# Shaping a minibinder against an archaeal DUF1795 protein

The surface this binder covers is a stretch of beta sheet bordered by a short helix and several loops, with a mix of nonpolar, polar and charged side chains. It belongs to a DUF1795 domain-containing protein from Archaea.

Target sequence: MTGRSIDIALTQAEAGEKTEIVYENVCTLSTEPELCFNYATTDDLKKWGFSEGCFSCLLKDQKDTIIQVITTYQDNEGAKKAYESDSKYLKHHGYGKQVTTKTIGESSIMIKKKDTDGITYNLLFLKNNVFAAVSAKYKKDMPDNVDHLTMLAEKIEGKIK

Starting binder, 71 residues: MTDEELKEKAKEIFEEKAKDVPPPARFVFRVPENGRIIPMPESMIPFGAKYGIATYENGEVTVEIIKEKER

All structures and binding effects described here come from computer prediction, not laboratory measurement. Each variant is built on the template, meaning the best design so far. Residues belong to the binder unless identified as the target's.

## R30->M

Problem: Does R30->M help or hurt predicted binding?

Solution: It helps. In the binder's first strand, R30 lies against target Y23 and hydrogen-bonds to it and to the backbone of target L35. Methionine keeps only the packing, while F47 and G48 gain backbone hydrogen bonds with target F37 and E34. An uncharged side chain may suit the aromatic ring and let that loop settle. This becomes the template.

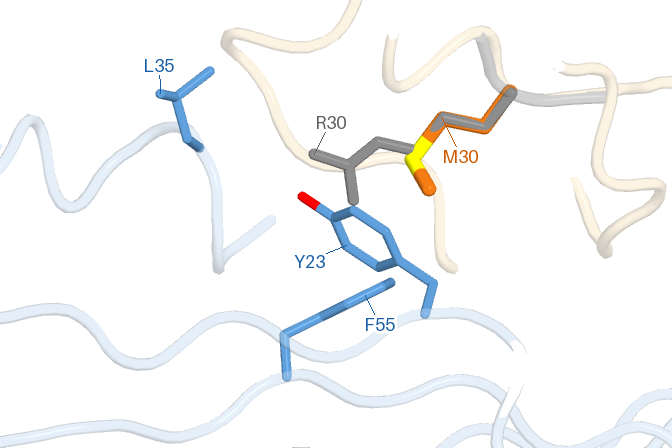
R30->M, with the old side chain gray, the new one orange, and target Y23, L35 and F55 blue. The close-ups each come from a single predicted structure, whose polar contacts are dashed; the description keeps to bonds found in a majority of the models.

## K17->I + R36->K + M44->Q

Problem: How would you rate these mutations for predicted binding?

Solution: Neutral, most likely. Helix position 17 has no lasting contact either way, and K36 keeps arginine's hydrogen bond to the backbone of target V22. In the loop, Q44 preserves packing against target I67 and S135 and adds hydrogen bonds to target N122 and S135. These may only repay the cost of removing an amide from water. The template stays.

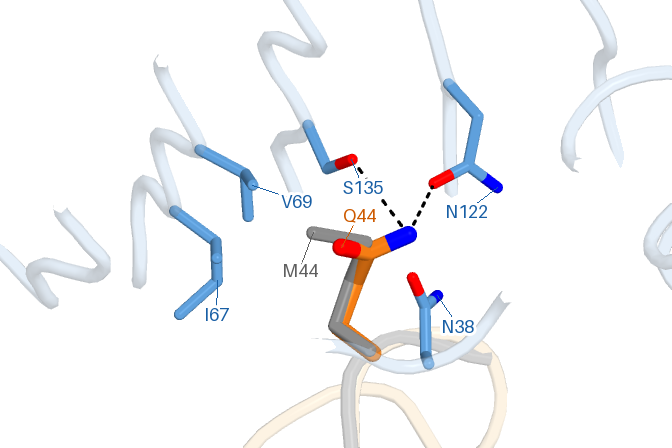
M44->Q beside target I67, N122 and S135.

## E42->F + F47->I

Problem: If we swap in this variant, does the binder hold on any differently?

Solution: Yes, it is predicted to hold less well. In the template's loop, E42 rests on target Y95, while F47 contacts target N38, Y39, A40 and Y89. The variant cannot be placed reliably, so neither mutation can be singled out, and both are dropped.

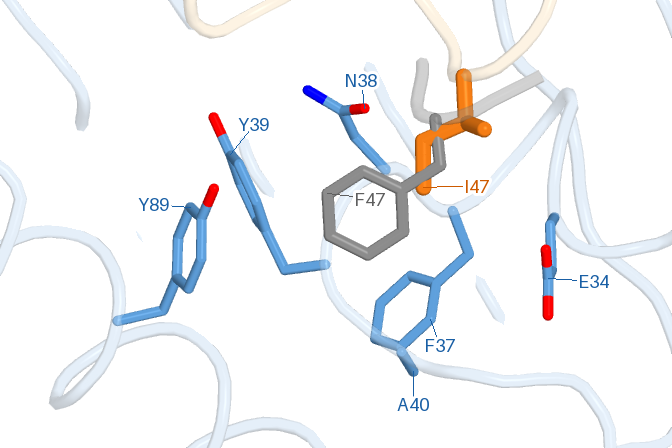
F47->I with target N38, Y39, A40 and Y89.

## R36->K + F47->V

Problem: Is this variant predicted to improve on the template?

Solution: Yes, it is an improvement. K36 still bonds to the backbone of target V22. V47 gives up much of the ring's packing but keeps contact with target N38 and the backbone bond to target F37. Elsewhere, I38 reaches target C57 and R71 bonds to target A40. A large ring at 47 appears dispensable, though the mutations share the credit. Both carry forward.

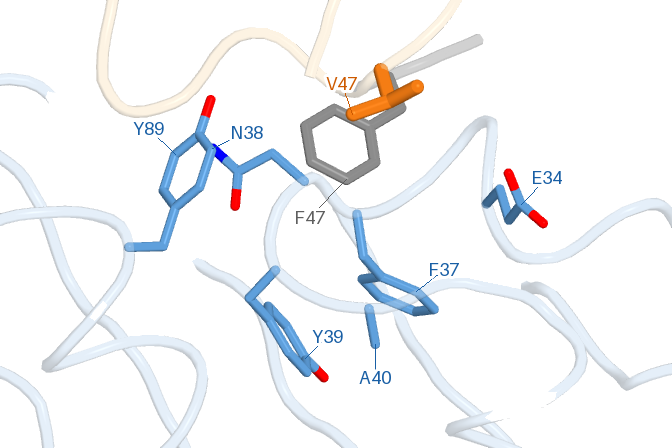
F47->V near target F37, N38 and Y89.

## P32->G + E33->N + M44->Q

Problem: Where should this variant rank against the template in predicted binding?

Solution: Below it. N33 gains backbone pairing with target V22, and Q44 bonds to target N122. However, G32 only grazes target Y23, where proline sits snugly, and I38 leaves that ring too. R26 also loses its backbone bond to target T116. The losses seem to outweigh the gains, and the template stays.

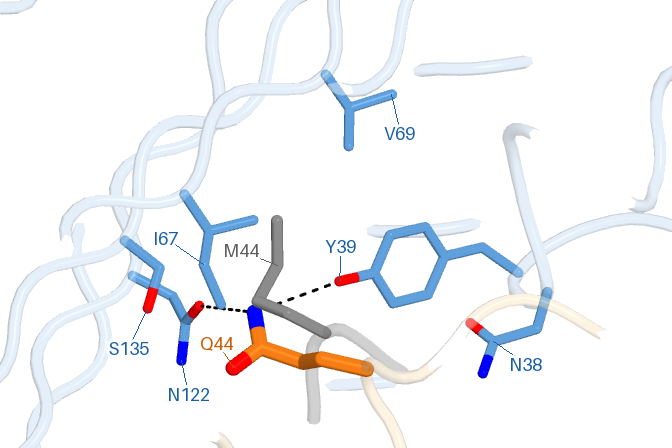
M44->Q among target I67, N122 and S135.

## P39->S

Problem: If this variant were made, would it lose grip on the target?

Solution: Yes, its grip is expected to loosen greatly. P39, in the second strand, makes a backbone hydrogen bond to target T65, and with serine no dependable binding arrangement emerges. Proline restricts backbone rotation, so it may hold this segment in shape. P39 stays.

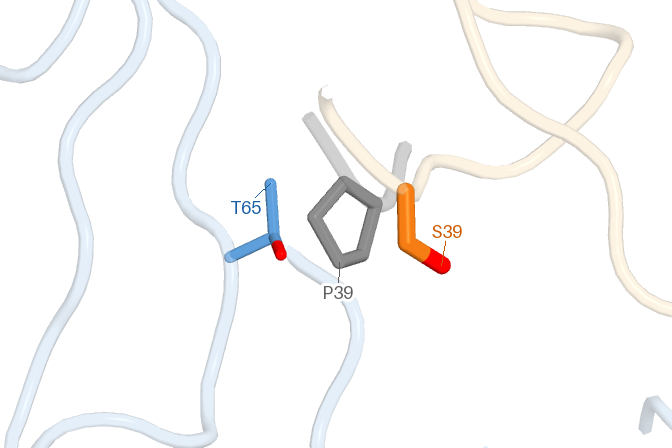
P39->S next to target T65.

## G35->N + P39->I

Problem: Does this pair help or hurt?

Solution: It hurts predicted binding badly. Position 35 makes no stable contact before or after, and I39 retains the bond to target T65. Farther away, V21 leaves target D117, and V47 shifts its backbone pairing from target F37 to N38. Replacing a glycine and a proline may distort the strand and its neighbours. Neither mutation is kept.

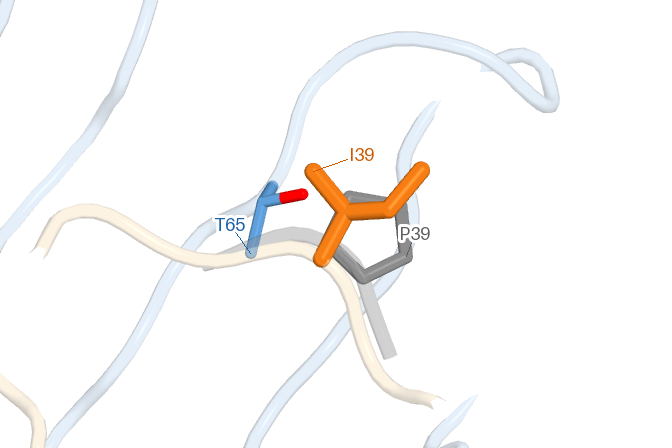
P39->I beside target T65.

## E33->N + P39->I

Problem: How would you rate this combination for predicted binding?

Solution: Very harmful, most likely. E33 has no regular target partner to lose, yet the variant finds no convincing position. Every replacement of P39 so far fares badly, which suggests that proline matters, although N33 may contribute here. The template is unchanged.

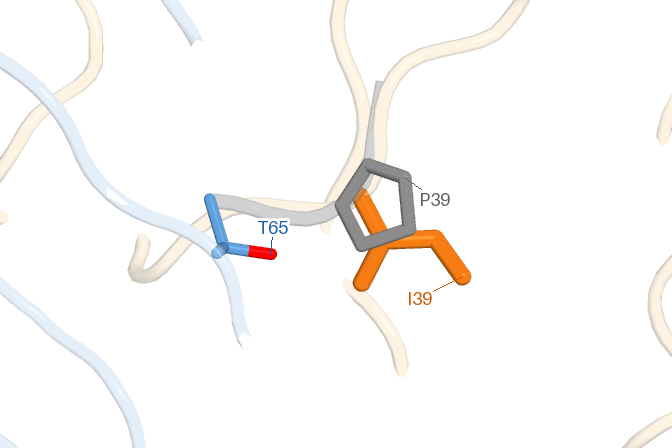
P39->I shown with target T65.

## E33->N + M44->Q

Problem: With these mutations swapped in, does the binder's hold change?

Solution: Yes, its modelled hold weakens sharply. The template's M44 nestles against target I67 and S135, but the variant's placement is too uncertain to compare. Since Q44 has also appeared in a neutral variant, the contacts leave this drop unexplained. The pair is set aside.

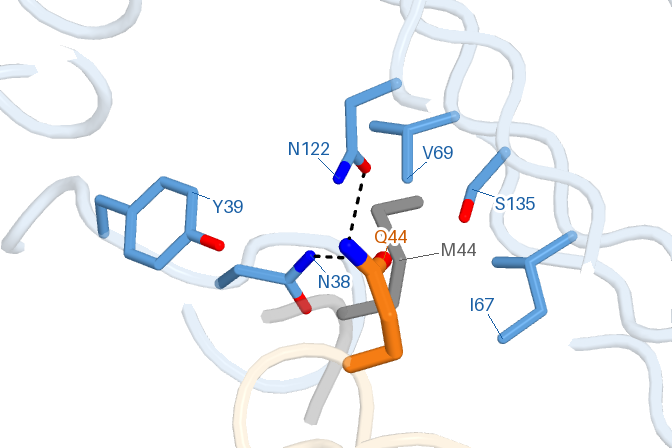
M44->Q with target I67, V69 and S135.

## E33->N + I38->A

Problem: Is this variant a predicted improvement?

Solution: No, it is a long step backward. In the second strand, I38 covers target V22, Y23 and C57. Alanine offers much less nonpolar surface, which may be why no reliable complex emerges in this setting, though its effect is not separated from that of N33. The template stands.

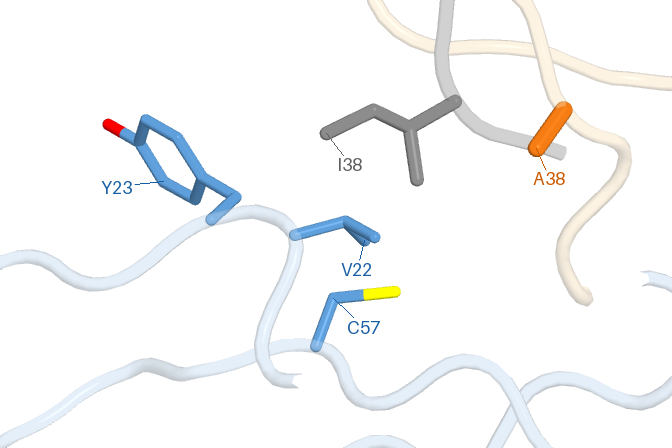
I38->A, with the variant laid onto the earlier design's pose, near target V22, Y23 and C57.

## P32->G + M44->Q

Problem: How should this variant rank in computed binding?

Solution: Far below the template. G32 gives up proline's contact with target Y23, and R71 loses its salt bridge to target E34. Q44 bonds to target N122 and S135, a reminder that new hydrogen bonds need not make a better design. The variant is discarded.

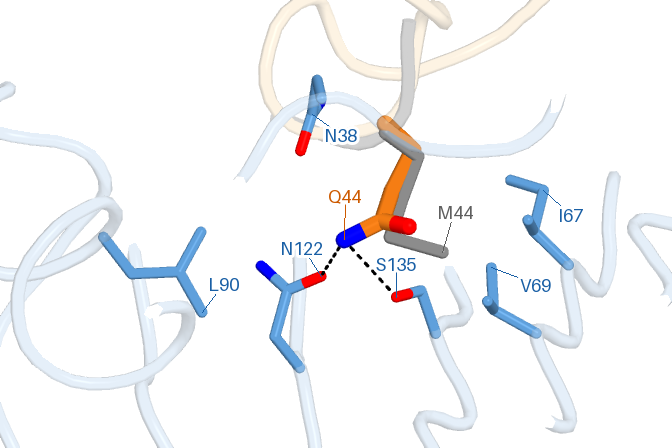
M44->Q near target I67, L90, N122 and S135.

## I38->A

Problem: Would the binder lose grip with this mutation alone?

Solution: Yes, its predicted grip loosens greatly. Without isoleucine against target V22, Y23 and C57, the binder has no trustworthy placement. This template apparently relies on that nonpolar packing, and it stays as it is.

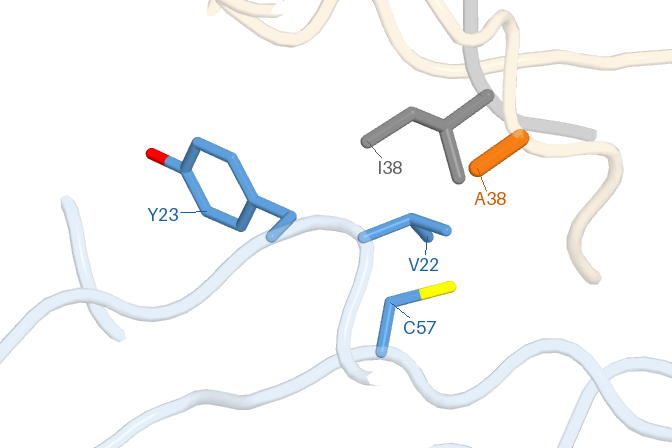
I38->A facing target V22, Y23 and C57.

## E33->N + P41->M + M44->Q

Problem: Do these mutations help or hurt?

Solution: They help, by prediction. In the loop, M41 rests on target T120 as proline does, and Q44 bonds to target S135, while N33 has no settled contact. K17 gains a salt bridge to target D117, and F27 reaches target T116.

E33->N + M44->Q does very poorly on the same template, so P41->M makes the difference in this combination. Its own contacts do not explain why, but removing proline may let the loop adjust. All three mutations carry forward.

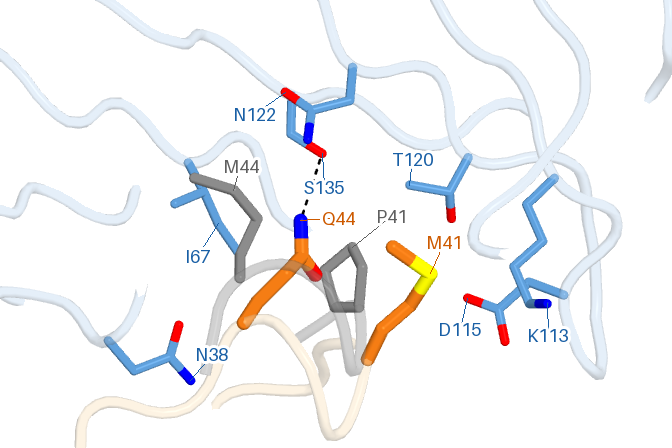
M44->Q and P41->M with target I67, K113, T120 and S135.

## P32->G + S43->E

Problem: How would you rate this pair for modelled binding?

Solution: Beneficial, most likely. Loop residue E43 keeps serine's backbone bond to target N38 and contact with target Y95, and its negative charge adds a salt bridge to target K113. G32 largely withdraws from target Y23, while N33 pairs with the backbone of target V22. Glycine's flexibility may permit that pairing, but its earlier poor showings suggest that context matters. Both mutations enter the template.

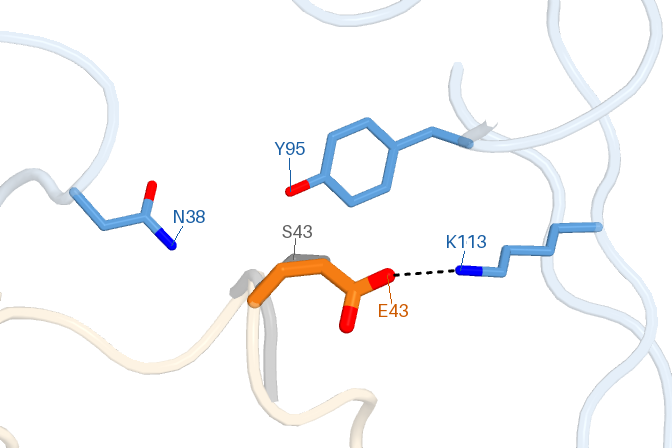
S43->E beside target N38, Y95 and K113.

## F27->K + N33->V + V47->Y

Problem: If we swap in this variant, is the target held any differently?

Solution: Yes, far more weakly in the prediction. First-strand F27 lies against target T116 and D117. Lysine instead forms a salt bridge with target D117 but approaches the like charge of target K137, while K17 and R26 lose their bonds to target D117 and T116. V33 keeps its backbone pairing, and Y47 gains contact with target E34 and N38. Position 27 is therefore the likeliest cause, though untested alone. The template stays.

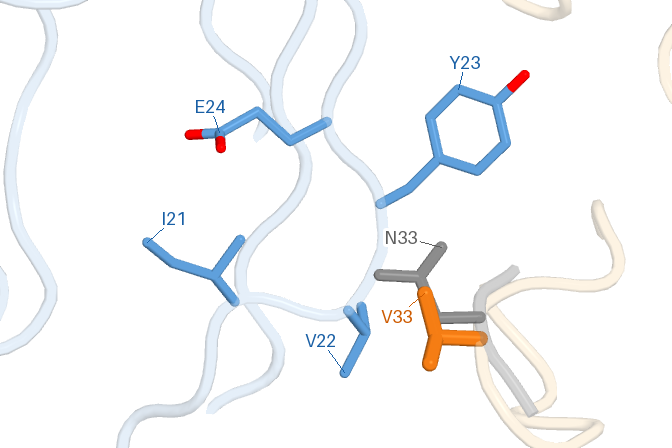
N33->V along target I21, V22, Y23 and E24.

## I38->F + E43->P + V47->L

Problem: Would you expect this variant to improve on the template?

Solution: No, it is a large predicted step backward. F38 spreads onto target Y23 and L59, and L47 settles against target E34 and L35. However, P43, lacking both a charge and a backbone NH, loses the salt bridge to target K113 and the hydrogen bond to target N38. Contacts with target T116 and D117 also go. Extra packing apparently cannot compensate, and nothing carries forward.

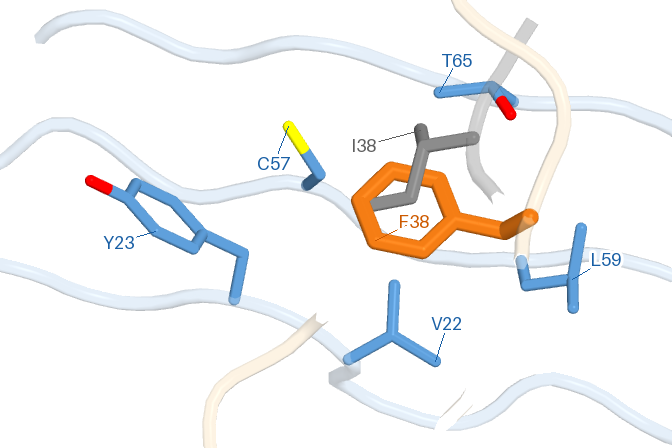
I38->F against target V22, Y23, C57, L59 and T65.

## M41->R

Problem: Where does this variant rank in predicted binding?

Solution: Below the template. M41 now touches target K113, D115 and T120. Arginine keeps those contacts and forms a salt bridge with target D115, but it puts positive charge beside target K113, whose bridge to E43 disappears. Neutral methionine seems better suited to this mixed-charge patch, and it stays.

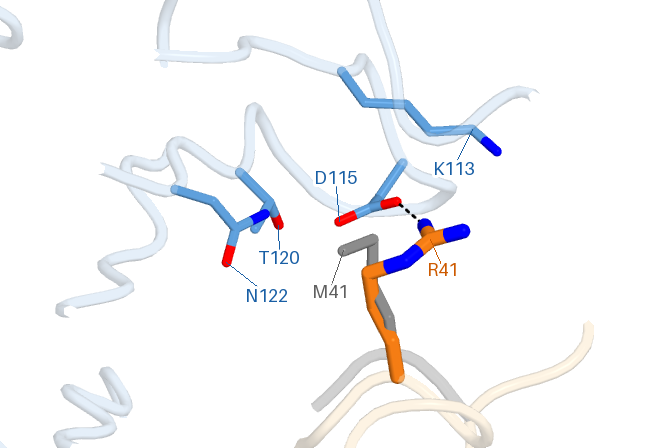
M41->R among target K113, D115 and T120.

## K9->L + I38->A

Problem: If this variant were made, would it lose grip?

Solution: No, its grip is predicted to tighten. Helix position 9 has no persistent target contact, and A38 only brushes target C57, L59 and T65. M30 now reaches target C57, K36 meets target E20, and M41 meets target Y95, although the salt bridges from D20 and E43 to target K139 and K113 are lost.

I38->A is very damaging on an earlier template, and the contacts do not fully explain the reversal. The intervening mutations or L9 may allow different packing. This becomes the template.

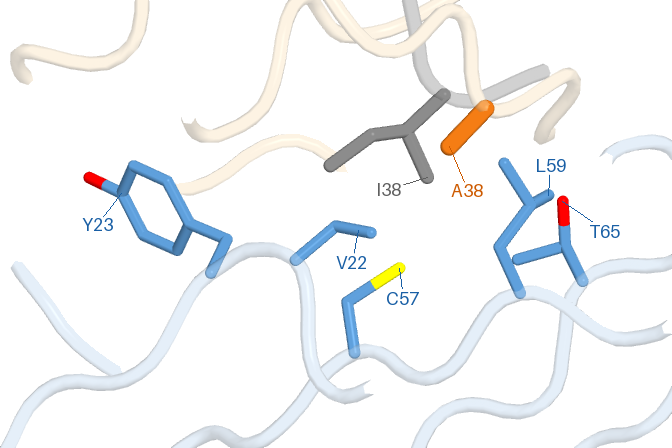
I38->A with target V22, C57, L59 and T65.

## M40->F

Problem: Does M40->F help or hurt?

Solution: It hurts predicted binding severely. Loop residue M40 leans on target I67, and with phenylalanine the binder cannot be positioned with confidence. A rigid ring may not fit where a flexible chain does. M40 stays.

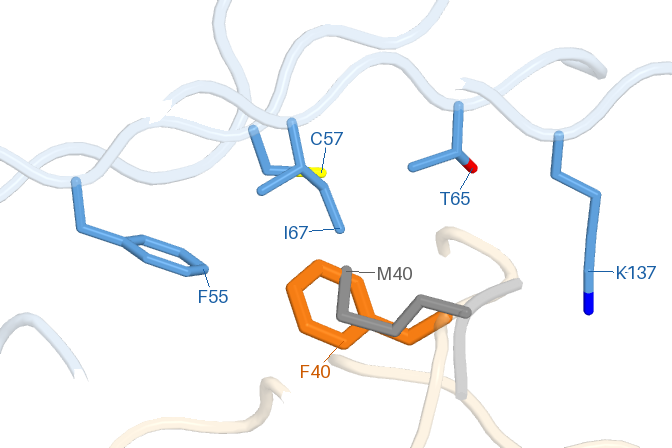
M40->F near target F55, C57 and I67.

## The resulting design

The best design carries K9->L + R30->M + P32->G + E33->N + R36->K + I38->A + P41->M + S43->E + M44->Q + F47->V. Its predicted binding is far better than the starting binder's, and its interface is modelled with confidence.

Final sequence: MTDEELKELAKEIFEEKAKDVPPPARFVFMVGNNGKIAPMMEEQIPVGAKYGIATYENGEVTVEIIKEKER

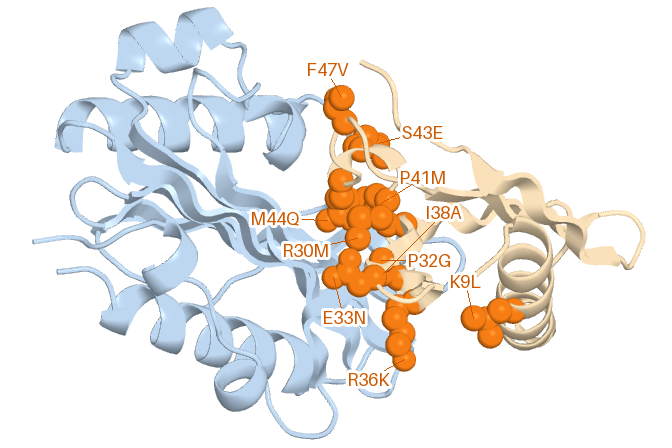
The whole final complex, with the target pale blue, the binder pale orange, and side chains that differ from the start as orange spheres.

## What this target wants

The predictions favor nonpolar side chains over the target's sheet: M30 on target Y23, F55 and C57, M40 on target I67, and P46 on target Y23, L35 and F55. They also favor flexible, uncharged M41 against target Y95 and T120, and proline at 39, where the backbone bonds to target T65.

Around that centre, the backbones of R26, N33, E43 and V47 bond to target T116, V22, N38 and E34, respectively. Q44 offers a polar group to target S135, and aromatic F27 covers target T116 and D117. Positive side chains meet acidic ones: K17 with target D117, K36 with target E20, and R71 with target E32 and E34. Most of these contributions are not tested individually.

The predictions disfavor replacing P39, putting phenylalanine at 40, or bringing positive charge close to target K113 and possibly K137. Choices at 32, 33, 38 and 44 appear to depend on the rest of the binder, so judge them afresh on each template.